Biochemist: This site on a VCBS repeat-containing protein from a Flavobacteriaceae bacterium mixes acidic loops with aromatic and other nonpolar side chains. How does a nanobody cover the greasy parts without stranding the charges?

The target sequence: MRKLFTLLLIPVSFFSQDIEITQPDFRDVELANKHSDIIKIYAWYDSLGKNTLIMTADRNCGDMRDEYCDLRAYHYTGKNKLLWDIKDYAEDQYGMFLNDIEFSDVDSDGIVEISILYQLGADDIYSVKLIMHENGKKYAIRGKTGFDYRDRCVYDYDMFGRNSFEYAKNSFRNHALGLFSDAYNCYSD

The starting nanobody: QVQLVESGGGLVQAGGSLRLSCAVSGRIYGNAALGWFRQAPGKEREFVATIRWGRGKTLYADSVKGRFTISRDTAKNMVFLQMNSLKIEDTALYYCAVLSPRFNSLRPDPEAYDYWGQGTQVTVSS

Structural biologist: We can follow that through single replacements in the nanobody, each compared with the running best. All structures and binding effects are computed rather than measured, and may be mistaken. Numbering runs sequentially along each chain, without an antibody scheme.

Biochemist: In CDR1, Arg27 hydrogen-bonds to the backbone of the target's Gln93, and its own backbone bonds to Asp63. What's Arg27Phe likely to do to binding?

Structural biologist: Likely diminish it greatly. The variant can't be placed reliably on the target. A phenyl ring has no hydrogen-bond donor and probably suits this acidic loop poorly.

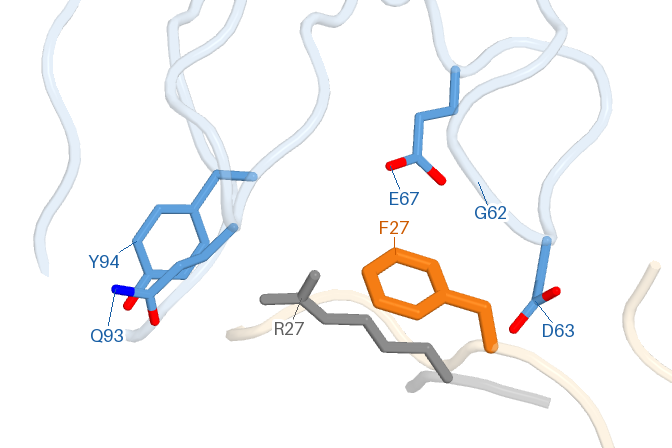
Arg27Phe, laid onto the earlier pose near the target's Asp63, Gln93 and Tyr94, with the old side chain gray, the new one orange and target residues blue. These views use one predicted model apiece and draw its polar contacts as dashes; the text follows the consensus of the predictions, so the two can differ.

Biochemist: Does Arg27Gly, removing that side chain altogether, still hold on as well as the start?

Structural biologist: No, it's predicted to hold less well. The backbone bond to the target's Asp63 survives, but the Gln93 bond goes, as do the nanobody's Val2 contacts with Asp63. Both results suggest that arginine's side chain contributes.

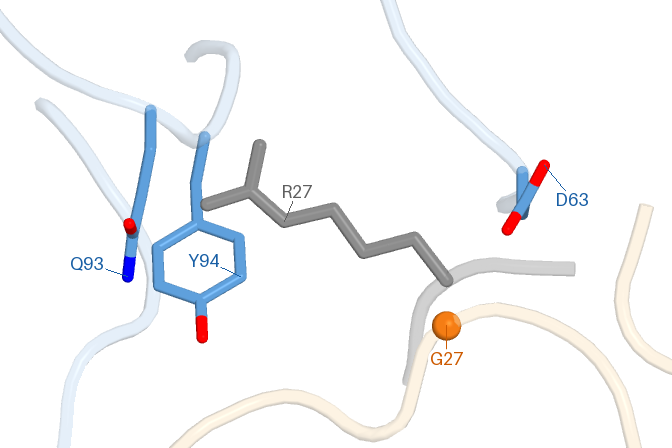
Arg27Gly beside the target's Asp63, Gln93 and Tyr94.

Biochemist: Arg102, in CDR3, forms a salt bridge with the target's Asp66, lies against Phe97 and bonds through its backbone to Asn99. Would I regret ordering Arg102Asn?

Structural biologist: Probably; predicted binding gets much worse, with no dependable pose. Asparagine presumably lacks both the length to cover the ring and the charge to pair with Asp66.

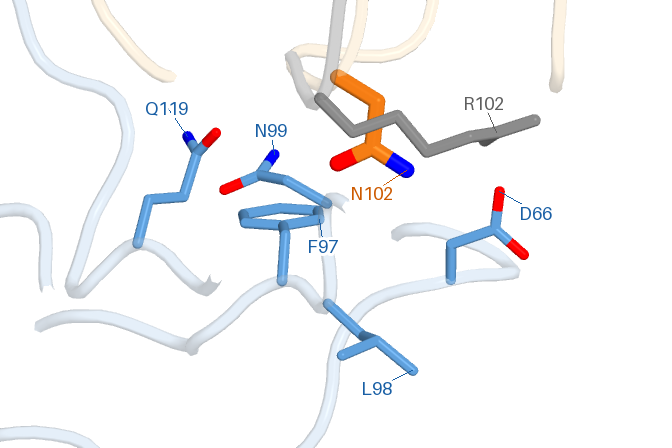
Arg102Asn with the target's Asp66, Phe97 and Asn99.

Biochemist: Nearby, the nanobody's Ser100 hydrogen-bonds to the same Asp66. What should Ser100Ala do?

Structural biologist: Likely weaken binding. Alanine only grazes the target's Met64, and the Arg102 salt bridge disappears along with the hydroxyl's bond. Serine may help organize this polar corner.

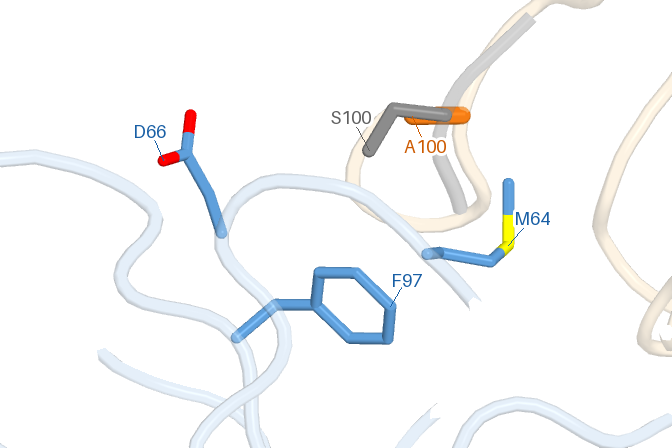
Ser100Ala with the target's Met64, Asp66 and Phe97.

Biochemist: Gly30, in CDR1, just skims the target's Ala122, Asp123 and Asp124. Does Gly30His hold on as well?

Structural biologist: No, the predicted hold is weaker, and the pose is uncertain. The loop may need glycine's small size or backbone freedom here.

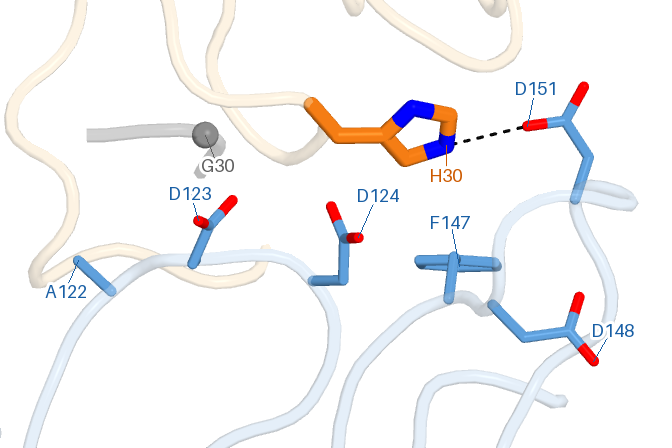
Gly30His near the target's Ala122, Asp123 and Asp124.

Biochemist: Pro101, in CDR3, nestles against the target's Met64, Phe97 and Ala122. Is Pro101Lys an order I'd regret?

Structural biologist: Probably; binding is predicted to fall sharply, and no trustworthy complex emerges. The target is acidic overall, but this patch is nonpolar, so burying a charge would likely be costly.

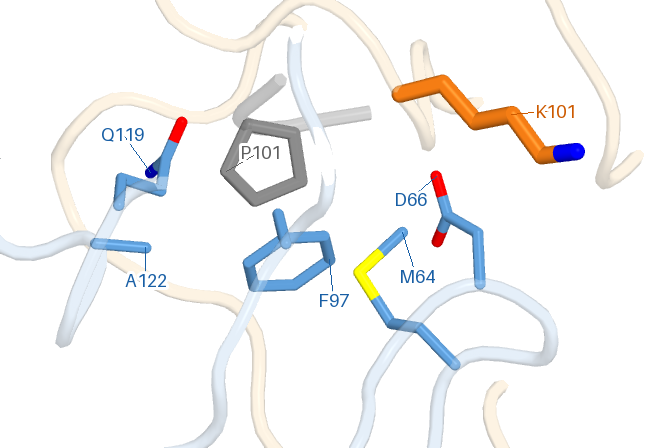
Pro101Lys, laid onto the earlier pose by the target's Met64, Phe97 and Ala122.

Biochemist: Back to Ser100 and its bond to the target's Asp66. What's the likely effect of Ser100Leu?

Structural biologist: A large predicted loss, with no settled placement. Leucine lacks the hydroxyl, as alanine does, and its bulk probably adds crowding.

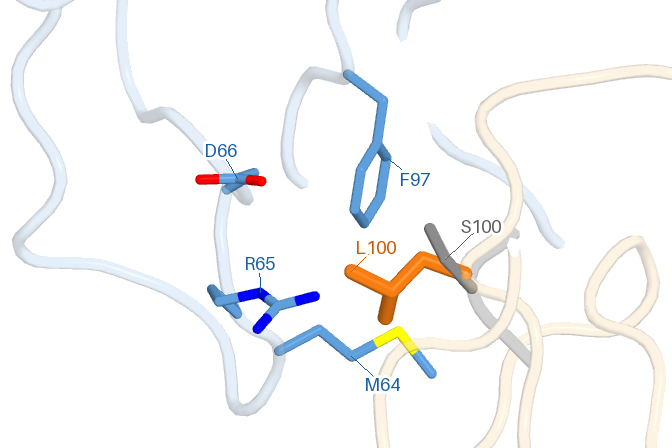
Ser100Leu among the target's Met64, Arg65, Asp66 and Phe97.

Biochemist: Ala32, in CDR1, makes only glancing contact with the target's Ala122. Does Ala32Met keep the same grip?

Structural biologist: Yes, about the same in the prediction. Methionine merely brushes the target's Met64, and gains and losses elsewhere seem to cancel. The starting design remains the running best.

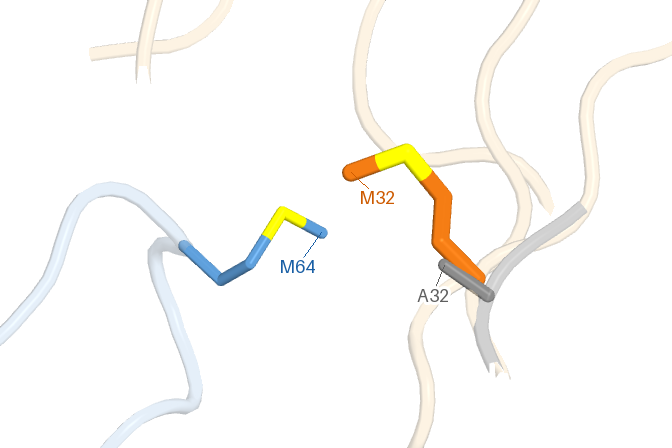
Ala32Met beside the target's Met64.

Biochemist: Tyr29, also in CDR1, rests against the target's Glu67, Tyr94, Phe97 and Ala122, hydrogen-bonding to Glu67 and the Gly95 backbone. Would I regret Tyr29Lys?

Structural biologist: Probably; expected binding is far worse, and the pose becomes unreliable. Lysine could in principle pair with Glu67, but a thin, flexible chain seems a poor substitute for a broad ring.

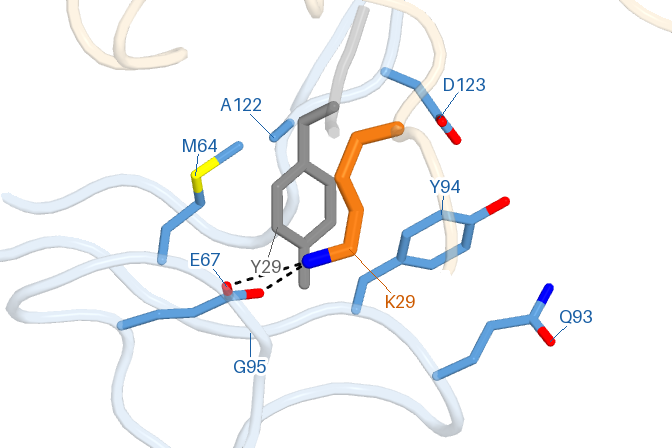
Tyr29Lys with the target's Met64, Glu67, Tyr94 and Ala122.

Biochemist: Asn104, in CDR3, hydrogen-bonds to the target's Tyr126 and the Ala183 backbone. What's Asn104Arg likely to do?

Structural biologist: Likely very little. Arginine bonds to the target's backbone at Asp182, Ala183 and Asn185, leans on Tyr184 and Cys186, and forms a salt bridge with Asp189. The cost of stripping away water and immobilizing a long side chain may offset all that, so it isn't kept.

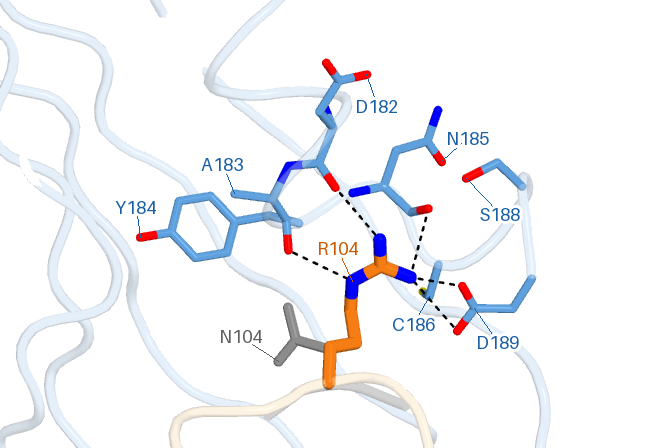
Asn104Arg with the target's Asp182, Ala183, Tyr184, Asn185, Cys186 and Asp189.

Biochemist: And with Asn104Val in place of that hydrogen-bonding amide, does the nanobody hold on as well?

Structural biologist: Yes, and even better, the prediction says. Valine sits against the target's Thr145, Tyr184 and Cys186, suggesting that a compact nonpolar group suits this spot. The nanobody's Ser105 gains a bond to Asp189, while Ser100 loses its bond to Asp66, so that one is evidently dispensable here. This becomes the running best.

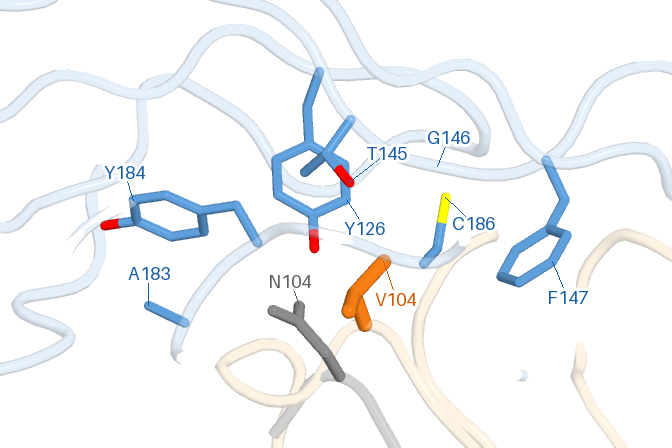
Asn104Val with the target's Tyr126, Thr145, Tyr184 and Cys186.

Biochemist: In this design, Arg102 retains its contact with the target's Phe97 and its backbone bond to Asn99. Would I regret Arg102Leu?

Structural biologist: Probably; predicted binding drops steeply. Leucine touches both residues, but the backbone bond goes. The nanobody's Arg52 also comes away from the target's Phe147, and Val104 from Thr145, so the disturbance appears to spread.

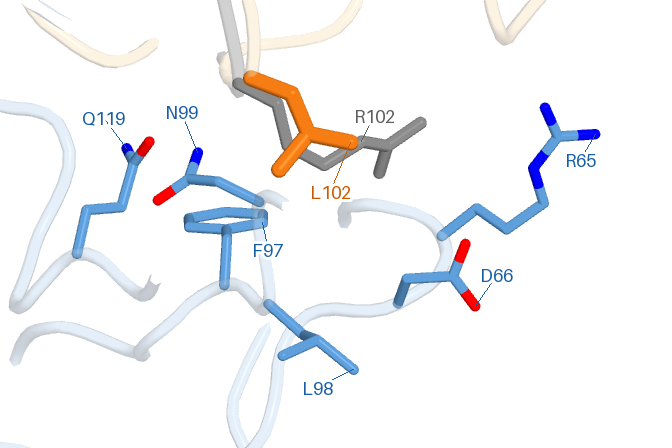
Arg102Leu with the target's Asp66, Phe97 and Asn99.

Biochemist: Pro101 now lies against the target's Met64 and Phe97, with a backbone bond to Gln119. What would Pro101Ser do?

Structural biologist: Likely reduce binding severely, and no convincing pose remains. Since a small polar residue fares badly as well as a long charged one, proline's nonpolar ring and rigidity probably both matter.

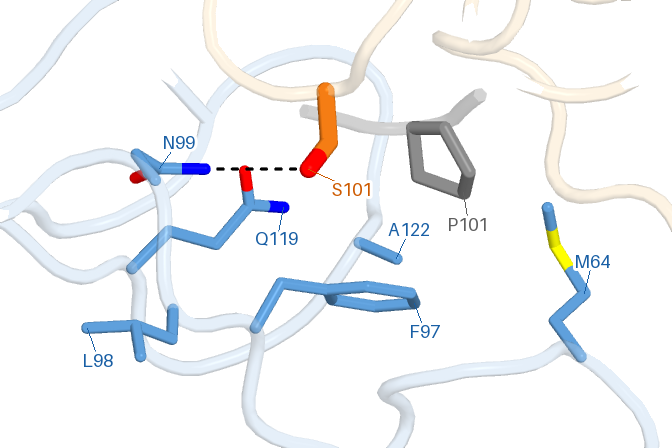
Pro101Ser with the target's Met64, Phe97 and Gln119.

Biochemist: Take Arg102 again, against the target's Phe97 and bonded to Asn99. Does Arg102Val hold on as well?

Structural biologist: No, it's modelled as weaker, though less drastically than leucine. Valine keeps the Phe97 contact without the Asn99 bond. The contacts don't explain the gap between those two, but every replacement here removes a positive charge near Asp66, which may be the shared problem.

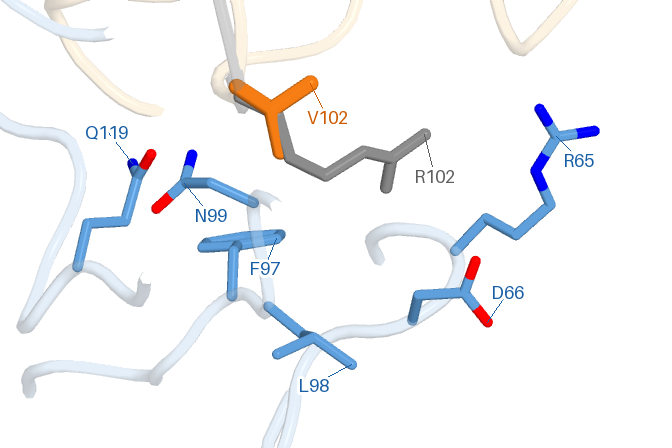
Arg102Val with the target's Asp66, Phe97 and Asn99.

Biochemist: Arg55, in CDR2, currently touches the target's Asp124, Asp148 and Tyr149, with a salt bridge to Asp124. Is Arg55Gly something I'd regret?

Structural biologist: No, it improves predicted binding. Glycine hardly reaches Tyr149 and Asp151, but the nanobody's Arg52 takes over the Asp124 salt bridge and bonds to the backbone of Phe147 and Asp148. Perhaps the arginines were competing, or glycine lets the loop settle. The running best now carries Arg55Gly/Asn104Val.

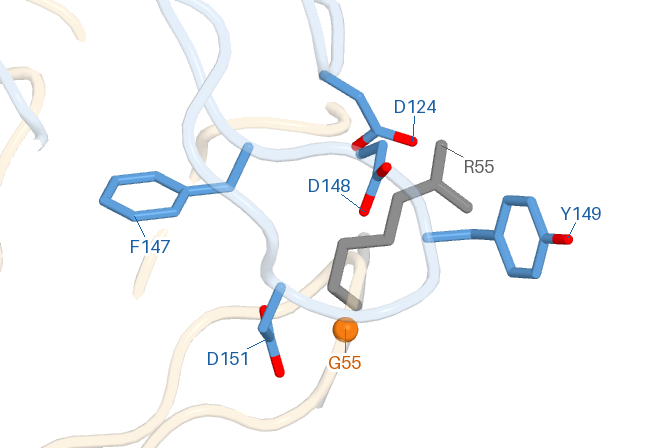
Arg55Gly with the target's Asp124, Asp148, Tyr149 and Asp151.

Biochemist: Here Tyr29 contacts the target's Met64, Glu67, Phe97 and Ala122, still hydrogen-bonding to Glu67. What's Tyr29Trp likely to do?

Structural biologist: Likely enhance binding. Tryptophan spreads over the target's Met64, Tyr94 and Ala122, and Val104 gains contact with Phe147. The larger ring seems to outweigh losing the Glu67 bond and Arg52's links to Asp124 and Asp148. It joins the running best.

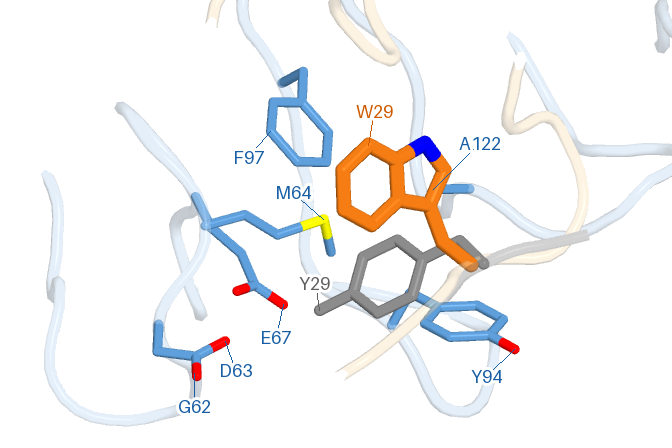
Tyr29Trp with the target's Met64, Glu67, Tyr94, Phe97 and Ala122.

Biochemist: With Trp29 covering Met64, Tyr94 and Ala122, does Trp29Ile hold on as well?

Structural biologist: No, far less well by prediction. Isoleucine meets the target's Met64, Phe97 and Ala122 but misses Tyr94, and Val104 loses Phe147 and Cys186. Being nonpolar apparently isn't enough; this position seems to need a wide aromatic face.

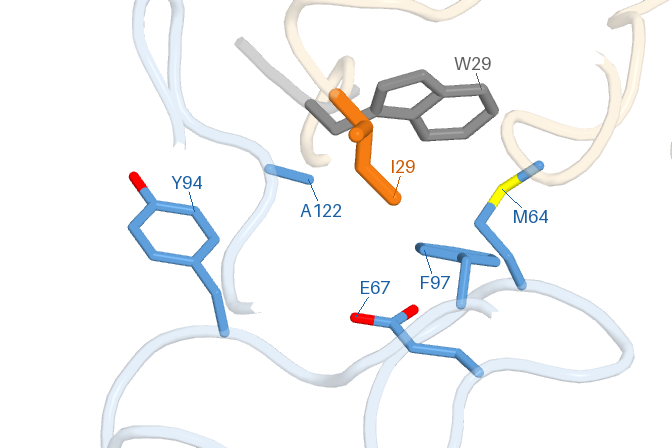
Trp29Ile with the target's Met64, Tyr94, Phe97 and Ala122.

Biochemist: Arg52, in CDR2, lies against the target's Phe147 and forms a salt bridge with Asp151. Would I regret Arg52Gly?

Structural biologist: Probably; computed binding is much worse. Glycine makes no lasting contact, and the nanobody's Asn31 lets go of the target's Ala122. The nanobody's Arg72 picks up Asp151, but apparently can't replace an arginine that serves both ring and charge.

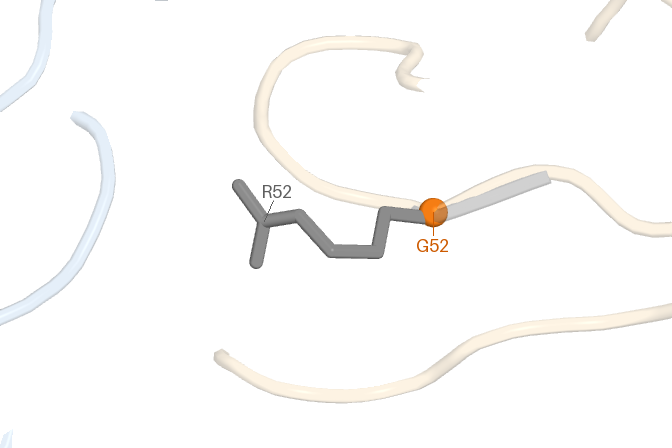
Arg52Gly, with the earlier nanobody laid onto the new pose and no target residue near enough to draw.

Biochemist: Which design comes out best overall?

Structural biologist: Tyr29Trp/Arg55Gly/Asn104Val, predicted to bind far better than the start, with a confidently modelled interface.

Its sequence: QVQLVESGGGLVQAGGSLRLSCAVSGRIWGNAALGWFRQAPGKEREFVATIRWGGGKTLYADSVKGRFTISRDTAKNMVFLQMNSLKIEDTALYYCAVLSPRFVSLRPDPEAYDYWGQGTQVTVSS

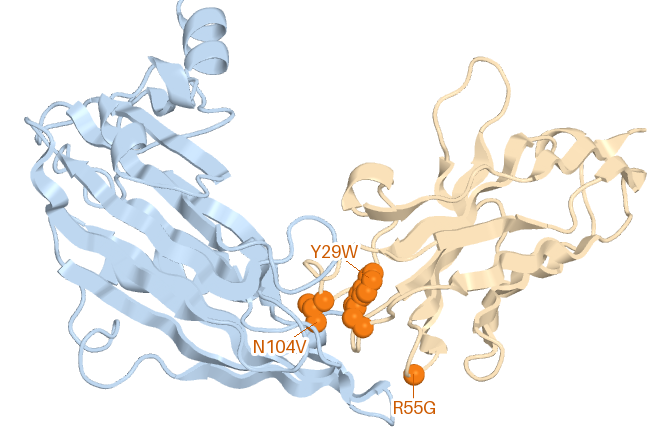
The whole final complex, with the target pale blue, the nanobody pale orange and side chains that differ from the start as orange spheres.

Biochemist: So what does this target want from a binder?

Structural biologist: The predictions favor well-fitted nonpolar side chains flanked by selected charges. That means a large aromatic at nanobody position 29, over the target's Met64, Tyr94 and Ala122; proline at 101, against Phe97; and compact valine at 104, among Thr145, Phe147, Tyr184 and Cys186.

They favor arginines at 27, 52 and 102, each pairing with a target aspartate while lying against an aromatic ring: Asp63 and Tyr94, Asp151 and Phe147, and Asp66 and Phe97, respectively. The nanobody's Asn31, Lys57, Ser105, Asp114 and Tyr115 add polar contacts, though no trial tests them.

They also favor glycine at 30 and 55 and serine at 100. Avoid bulk at 30 and 100, a nonaromatic residue at 29, and polar replacements for Pro101. And don't add positive charge merely because the target is acidic: in these predictions, an arginine helps only where it fits.